The target is a co-chaperone DjlA N-terminal domain-containing protein from Actinomycetes; the sequence used here may be a single domain of it. The site is formed by helices and adjoining loops and mixes nonpolar, polar and charged side chains.

Target sequence: MIFYTDEESRTLRTAVYGAMLLVSHADPGPVLEERFAGLRALTHLSHDLRVVLGAARPSVPAGTDEEIEPVVLEALRSTMKTLAARSPEDAASFPRAVLAICREVAEADGVVVDAEDAMVARIEGALVI

Starting design, a 70-residue minibinder: GVSREELERLKREVPPEYAGIFINPLEVEYDDLDREVAAGADPEEARRTRRELFRALLRQIEEFRAEQAQ

All structures and outcomes below are computed predictions, and none has been measured. Each variant applies one or more swaps to the incumbent, the best design so far. The first incumbent is the starting design, which cannot be placed on the target with confidence.

## Variant 1: Glu29→Tyr

Glu29→Tyr, in the binder's second helix, gives a large predicted gain. The binder now adopts a defined pose, with Tyr29 lying against target Met20, Arg35 and Phe36 and hydrogen bonding to the backbone of that arginine. A ring with a polar tip probably suits this largely nonpolar surface better than a carboxylate does. The variant becomes the incumbent.

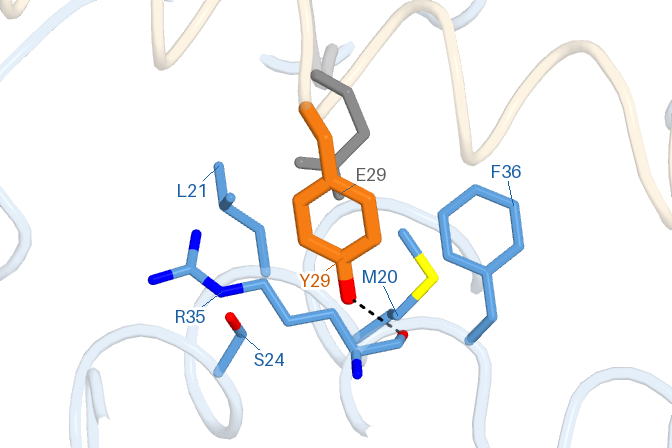
Glu29→Tyr near target Met20, Arg35 and Phe36, with the old binder laid onto the new pose, the old side chain gray, the new one orange and target residues blue. Each close-up shows one of several predicted models, with close polar atoms joined by dashes; the text follows the consensus of the predictions, so the two can differ.

## Variant 2: Arg12→Ala and Ala19→Leu

Arg12→Ala in the first helix and Ala19→Leu in the second together bring a predicted gain. Binder position 12 has no stable target contact before or after, and Leu19 only grazes target Gly54, against which the alanine rested. These contacts do not explain the improvement. Both swaps are carried forward.

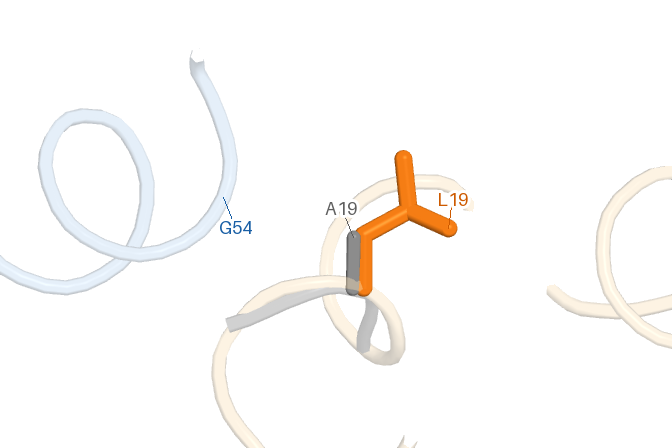
Ala19→Leu beside target Gly54.

## Variant 3: Glu27→Asn and Gln60→Glu

Pairing Glu27→Asn in the second helix with Gln60→Glu in the third yields a predicted gain. Binder Glu27 formed a salt bridge with target Arg57 and touched Pro58; Asn27 simply rests against the arginine. Where binder Gln60 only brushed target Phe36 and Arg40, Glu60 sits against the ring, forms a salt bridge with Arg40 and hydrogen bonds to its backbone.

Elsewhere, binder Leu53 meets target Arg35 and binder Glu67 hydrogen bonds to target His44, while binder Val28 leaves target Tyr17 and binder Glu63 loses its salt bridge to target Arg40. The new charge pair at position 60 is a plausible contributor, but neither swap is tested alone. Both enter the incumbent.

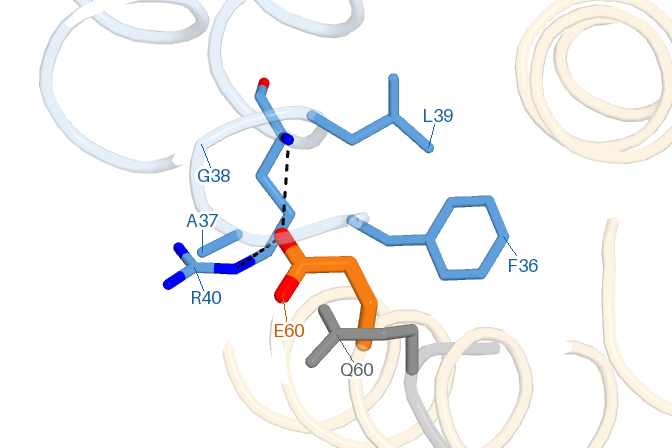
Gln60→Glu with the target segment from Phe36 to Arg40.

## Variant 4: Tyr18→Phe and Glu63→Tyr

Tyr18→Phe in the second helix, combined with Glu63→Tyr in the third, produces a large predicted loss. Binder Tyr18 lay against target Thr43 and Arg50, whereas phenylalanine, lacking the hydroxyl, just skims Arg50. Binder Tyr63 does not keep the glutamate's contact with target Arg40, and binder Phe22 parts from target Leu39 and Thr43. Either swap could be responsible, and neither is kept.

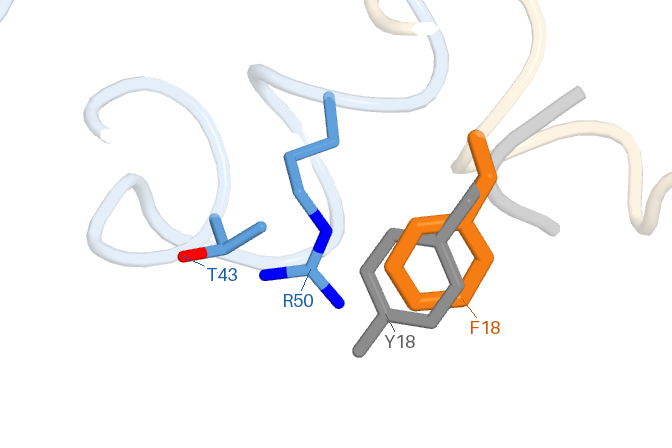
Tyr18→Phe near target Thr43 and Arg50.

## Variant 5: Glu52→Lys

With Glu52→Lys in the third helix, the prediction is essentially unchanged. Both side chains rest on target Leu32. That the charge can be reversed suggests the contact relies on the nonpolar stem common to glutamate and lysine. The incumbent keeps Glu52.

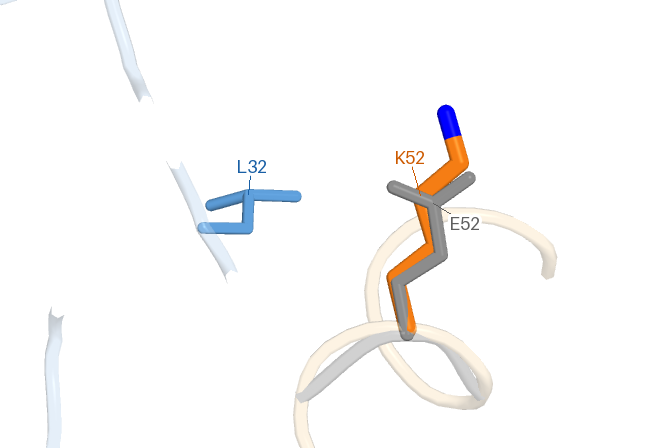
Glu52→Lys beside target Leu32.

## Variant 6: Glu52→Asp

Glu52→Asp, at the same position, leads to a large predicted loss. The glutamate reached target Leu32, but with aspartate the binder has no reliable placement. Aspartate keeps the charge and is one methylene shorter, so, given that lysine is tolerated, reach or the tendency to form a helix probably matters more than charge. The swap is dropped.

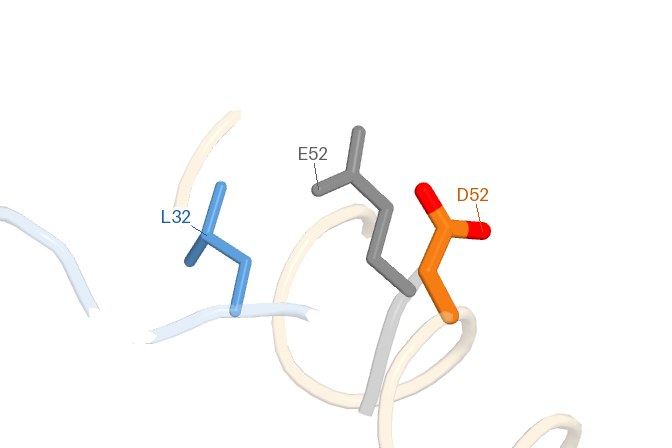
Glu52→Asp near target Leu32, with the variant laid onto the earlier design's pose.

## Variant 7: Ile21→Lys

The second-helix swap Ile21→Lys results in a large predicted loss. Isoleucine contacted target Leu42 and Arg50, while lysine lies against target Leu39 and Arg40 instead. Binder Phe22 loses target Leu39 and Thr43, and new contacts, including a backbone hydrogen bond from binder Gly20 to target Tyr17, do not compensate. A positive charge is probably a poor substitute for a branched hydrocarbon among leucines and arginines. Ile21 stays.

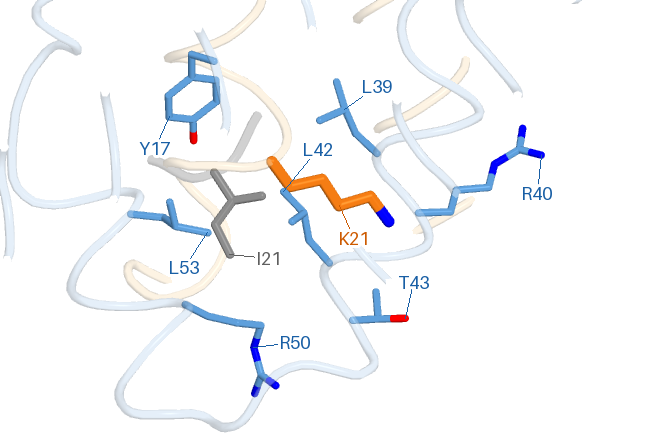
Ile21→Lys among target Leu39, Arg40, Leu42 and Arg50.

## Variant 8: Leu26→Ile

Leu26→Ile, also in the second helix, gives a large predicted loss. Isoleucine engages target Phe36 more fully than leucine did, but binder Phe22 leaves target Thr43, and target Arg40 loses both its backbone hydrogen bond with binder Glu60 and its contact with binder Glu63. Branching closer to the backbone may nudge the binder out of register with the target. The incumbent stands.

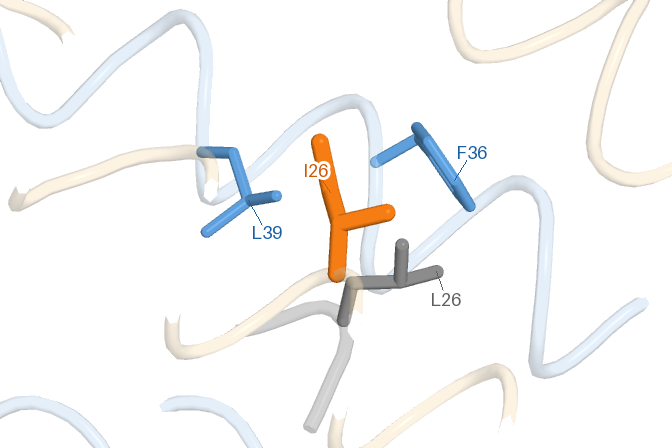
Leu26→Ile near target Phe36 and Leu39.

## Variant 9: Asn24→Glu and Ala56→Arg

When Asn24→Glu in the second helix accompanies Ala56→Arg in the third, the result is a large predicted loss. Binder Asn24 sat against target Tyr17 and Pro58 and hydrogen bonded to the backbone of target Leu53 and Ala56. The binder's own Ala56 fitted against target Glu33 and Phe36. No dependable pose remains. Glutamate cannot donate hydrogen bonds as an amide can, and arginine may be too bulky for the alanine's space, but the two effects cannot be separated. Both swaps are discarded.

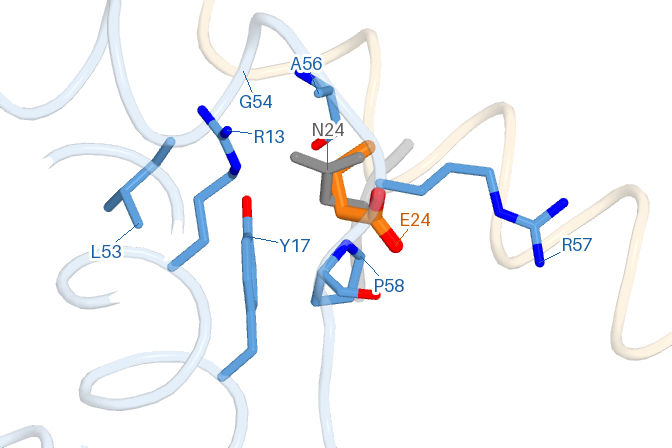
Asn24→Glu with target Tyr17, Leu53, Ala56 and Pro58.

## Variant 10: Glu17→Asp and Glu52→Asp

Glu17→Asp in the second helix and Glu52→Asp in the third amount to a large predicted loss. Binder Glu17 had no lasting target contact, Glu52 touched target Leu32, and the variant cannot be confidently placed. Since Glu52→Asp does this alone, little can be learned about position 17. The incumbent retains both glutamates.

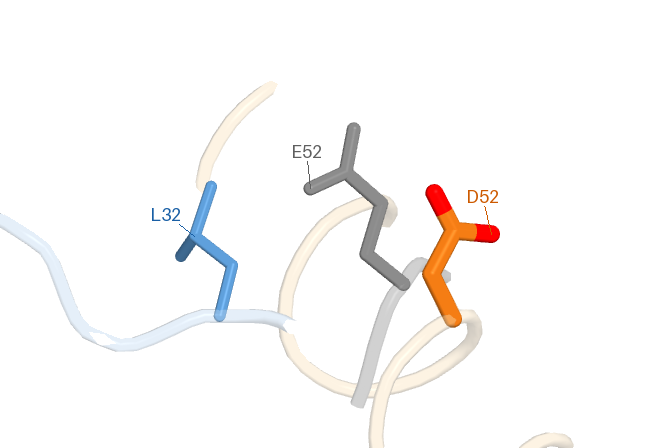
Glu52→Asp beside target Leu32, with the variant superimposed on the earlier design's pose.

## Variant 11: Asn24→Ala and Pro25→Phe

The adjacent second-helix swaps Asn24→Ala and Pro25→Phe bring a large predicted loss. Alanine removes the amide that bonded to the target backbone. Phenylalanine replaces a compact proline nestled among target Tyr17, Met20, Phe36 and Leu39, where a larger ring may not fit. The pose becomes uncertain, through either swap or both, and neither is adopted.

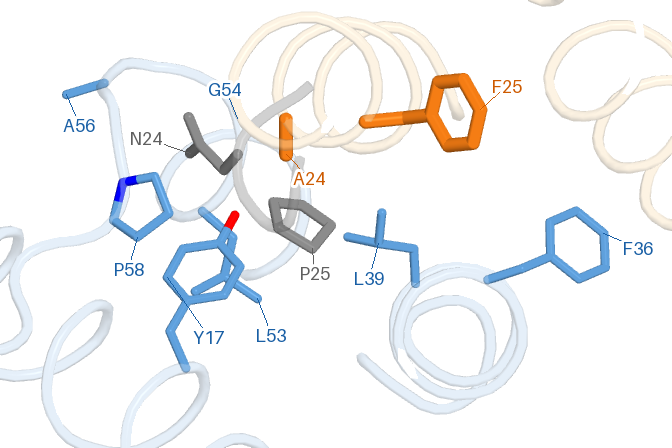
Asn24→Ala and Pro25→Phe among target Tyr17, Phe36, Leu39 and Pro58.

## Variant 12: Leu57→Ser and Glu60→Tyr

In the third helix, Leu57→Ser together with Glu60→Tyr yields a large predicted loss. Both positions still touch target Phe36, and the tyrosine adds target Ala37, but the salt bridge and backbone hydrogen bond from position 60 to target Arg40 disappear. Binder Phe22 and Pro25 also shed contacts, although Gly20, Asn27 and Val28 gain some. The missing charge pair and serine's smaller nonpolar surface may both contribute. The incumbent is unchanged.

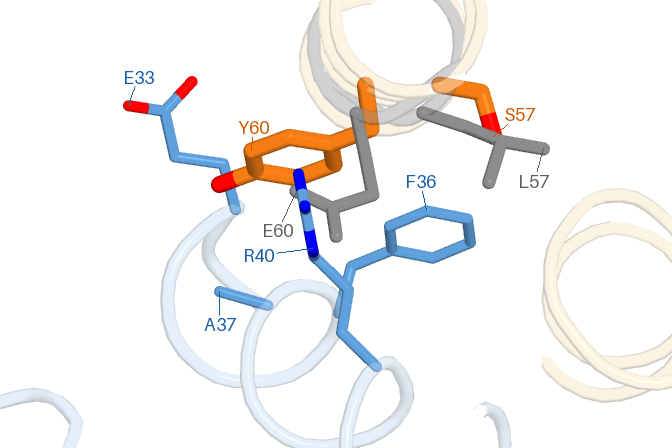
Leu57→Ser and Glu60→Tyr near target Phe36, Ala37 and Arg40, with the old binder laid onto the new pose.

## Variant 13: Ile21→Lys and Asn24→Gln

Combining Ile21→Lys with Asn24→Gln in the second helix causes a large predicted loss. The isoleucine lay against target Leu42 and Arg50 and the asparagine bonded to the target backbone; now no trustworthy pose emerges. Glutamine's extra methylene may misplace the amide, but Ile21→Lys is already costly alone, so that reading is tentative. Neither swap is retained.

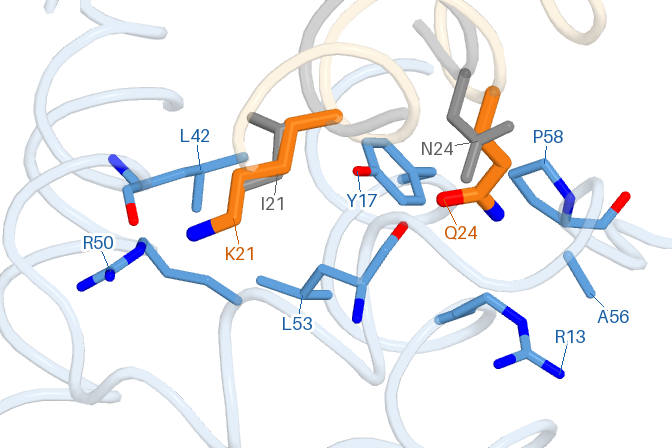
Ile21→Lys and Asn24→Gln near target Tyr17, Leu42, Arg50 and Leu53, with the variant laid onto the earlier design's pose.

## Variant 14: Glu63→Gln

Glu63→Gln in the third helix leaves the prediction about level. Glutamine lies against target Arg40 as glutamate did, and binder Glu67 gains packing against the same arginine. The charge at position 63 appears dispensable, perhaps because binder Glu60 and Glu67 already offer acidic partners. The incumbent keeps Glu63.

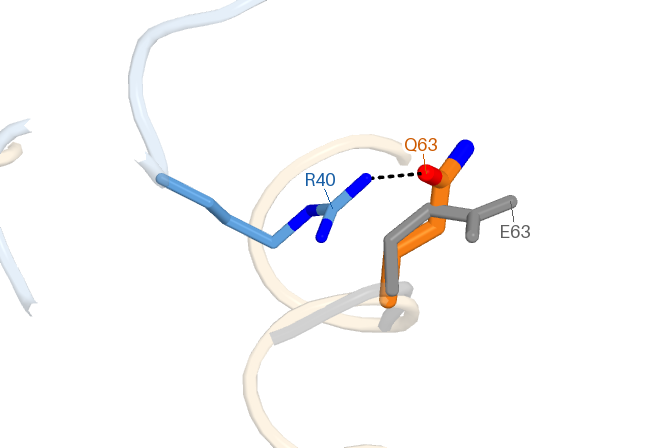
Glu63→Gln beside target Arg40.

## Variant 15: Tyr29→Ser

For Tyr29→Ser in the second helix, the outcome is a large predicted loss. In the incumbent, the tyrosine spans target Met20, Leu21, Ser24, Arg35 and Phe36 and hydrogen bonds to the Arg35 backbone. With serine, the binder has no clear placement. Serine retains a hydroxyl but is probably too short to fill the space or reach that backbone. Tyr29 remains.

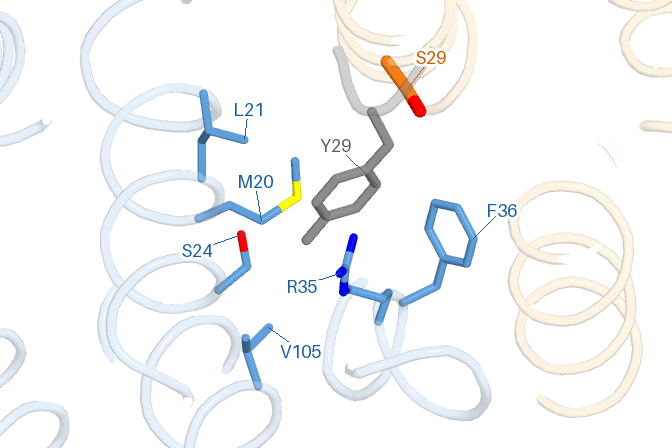
Tyr29→Ser among target Met20, Leu21, Ser24, Arg35 and Phe36, with the variant laid onto the earlier design's pose.

## Variant 16: Gly1→Val and Tyr29→Phe

Gly1→Val at the binder's N-terminus and Tyr29→Phe in the second helix give a large predicted loss. The glycine made only glancing contact with target Arg57, whereas the tyrosine bonded to the backbone of target Arg35. Phenylalanine preserves the ring, yet the pose is no longer reliable. This points to a role for the hydroxyl, although an effect of the valine cannot be excluded. Both swaps are set aside.

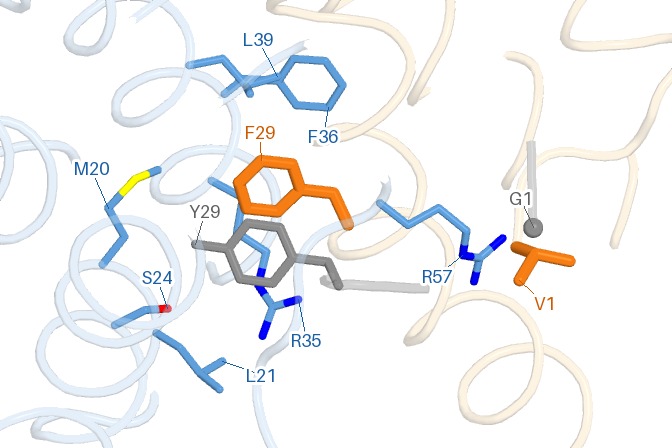
Tyr29→Phe and Gly1→Val with target Met20, Arg35, Phe36 and Arg57.

## Variant 17: Leu53→Lys

Leu53→Lys in the binder's third helix produces a large predicted loss. The leucine rested against target Arg35 and Phe36, and with lysine no convincing pose is found. The swap likely disrupts nonpolar packing while bringing a positive charge close to the arginine. The incumbent holds.

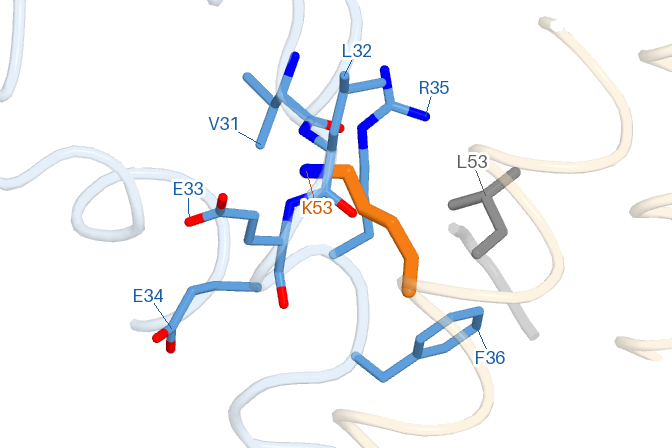
Binder Leu53→Lys near target Leu32, Arg35 and Phe36, with the variant laid onto the earlier design's pose.

## The final design and what the predictions favor

The best design overall is variant 3, a large predicted gain over the start with a confidently modelled interface. It carries Arg12→Ala, Ala19→Leu, Glu27→Asn, Glu29→Tyr and Gln60→Glu.

Final sequence: GVSREELERLKAEVPPEYLGIFINPLNVYYDDLDREVAAGADPEEARRTRRELFRALLREIEEFRAEQAQ

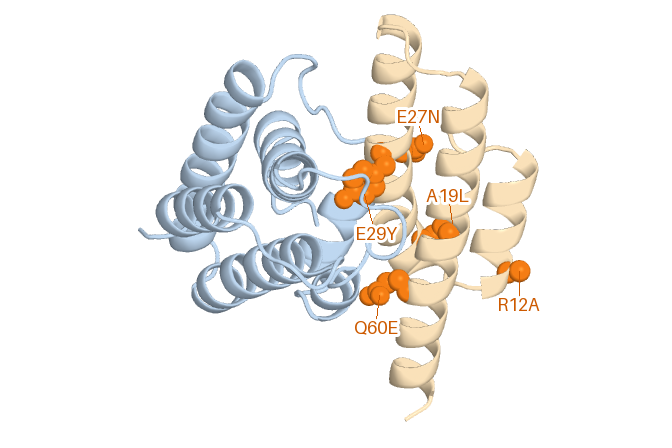
The final complex, with the target pale blue, the binder pale orange and side chains that differ from the start shown as orange spheres.

The predictions favor a binder whose second and third helices together enclose target Phe36. On the second helix, the best-supported choice is tyrosine at position 29, combining ring packing with a hydrogen bond to the target backbone. Isoleucine is preferred to lysine at 21, and leucine to isoleucine at 26. Binder Tyr18, the backbone-bonding Asn24 and the compact Pro25 also appear worth keeping, though each is changed only alongside another swap. Binder Phe22 is never swapped, but its contact with target Thr43 vanishes in several predicted losses.

On the third helix, the predictions favor a nonpolar leucine at 53 and a long side chain of either charge at 52, facing target Leu32. Paired swaps suggest, less firmly, a small residue at 56, leucine at 57 and glutamate at 60 to pair with target Arg40. Position 63 accepts glutamate or glutamine.

The changes to avoid, by these predictions, are lysine at the nonpolar positions 21 and 53, shorter side chains at 29 and 52, and probably any swap that removes the hydrogen bonds from positions 24, 29 or 60 to the target backbone.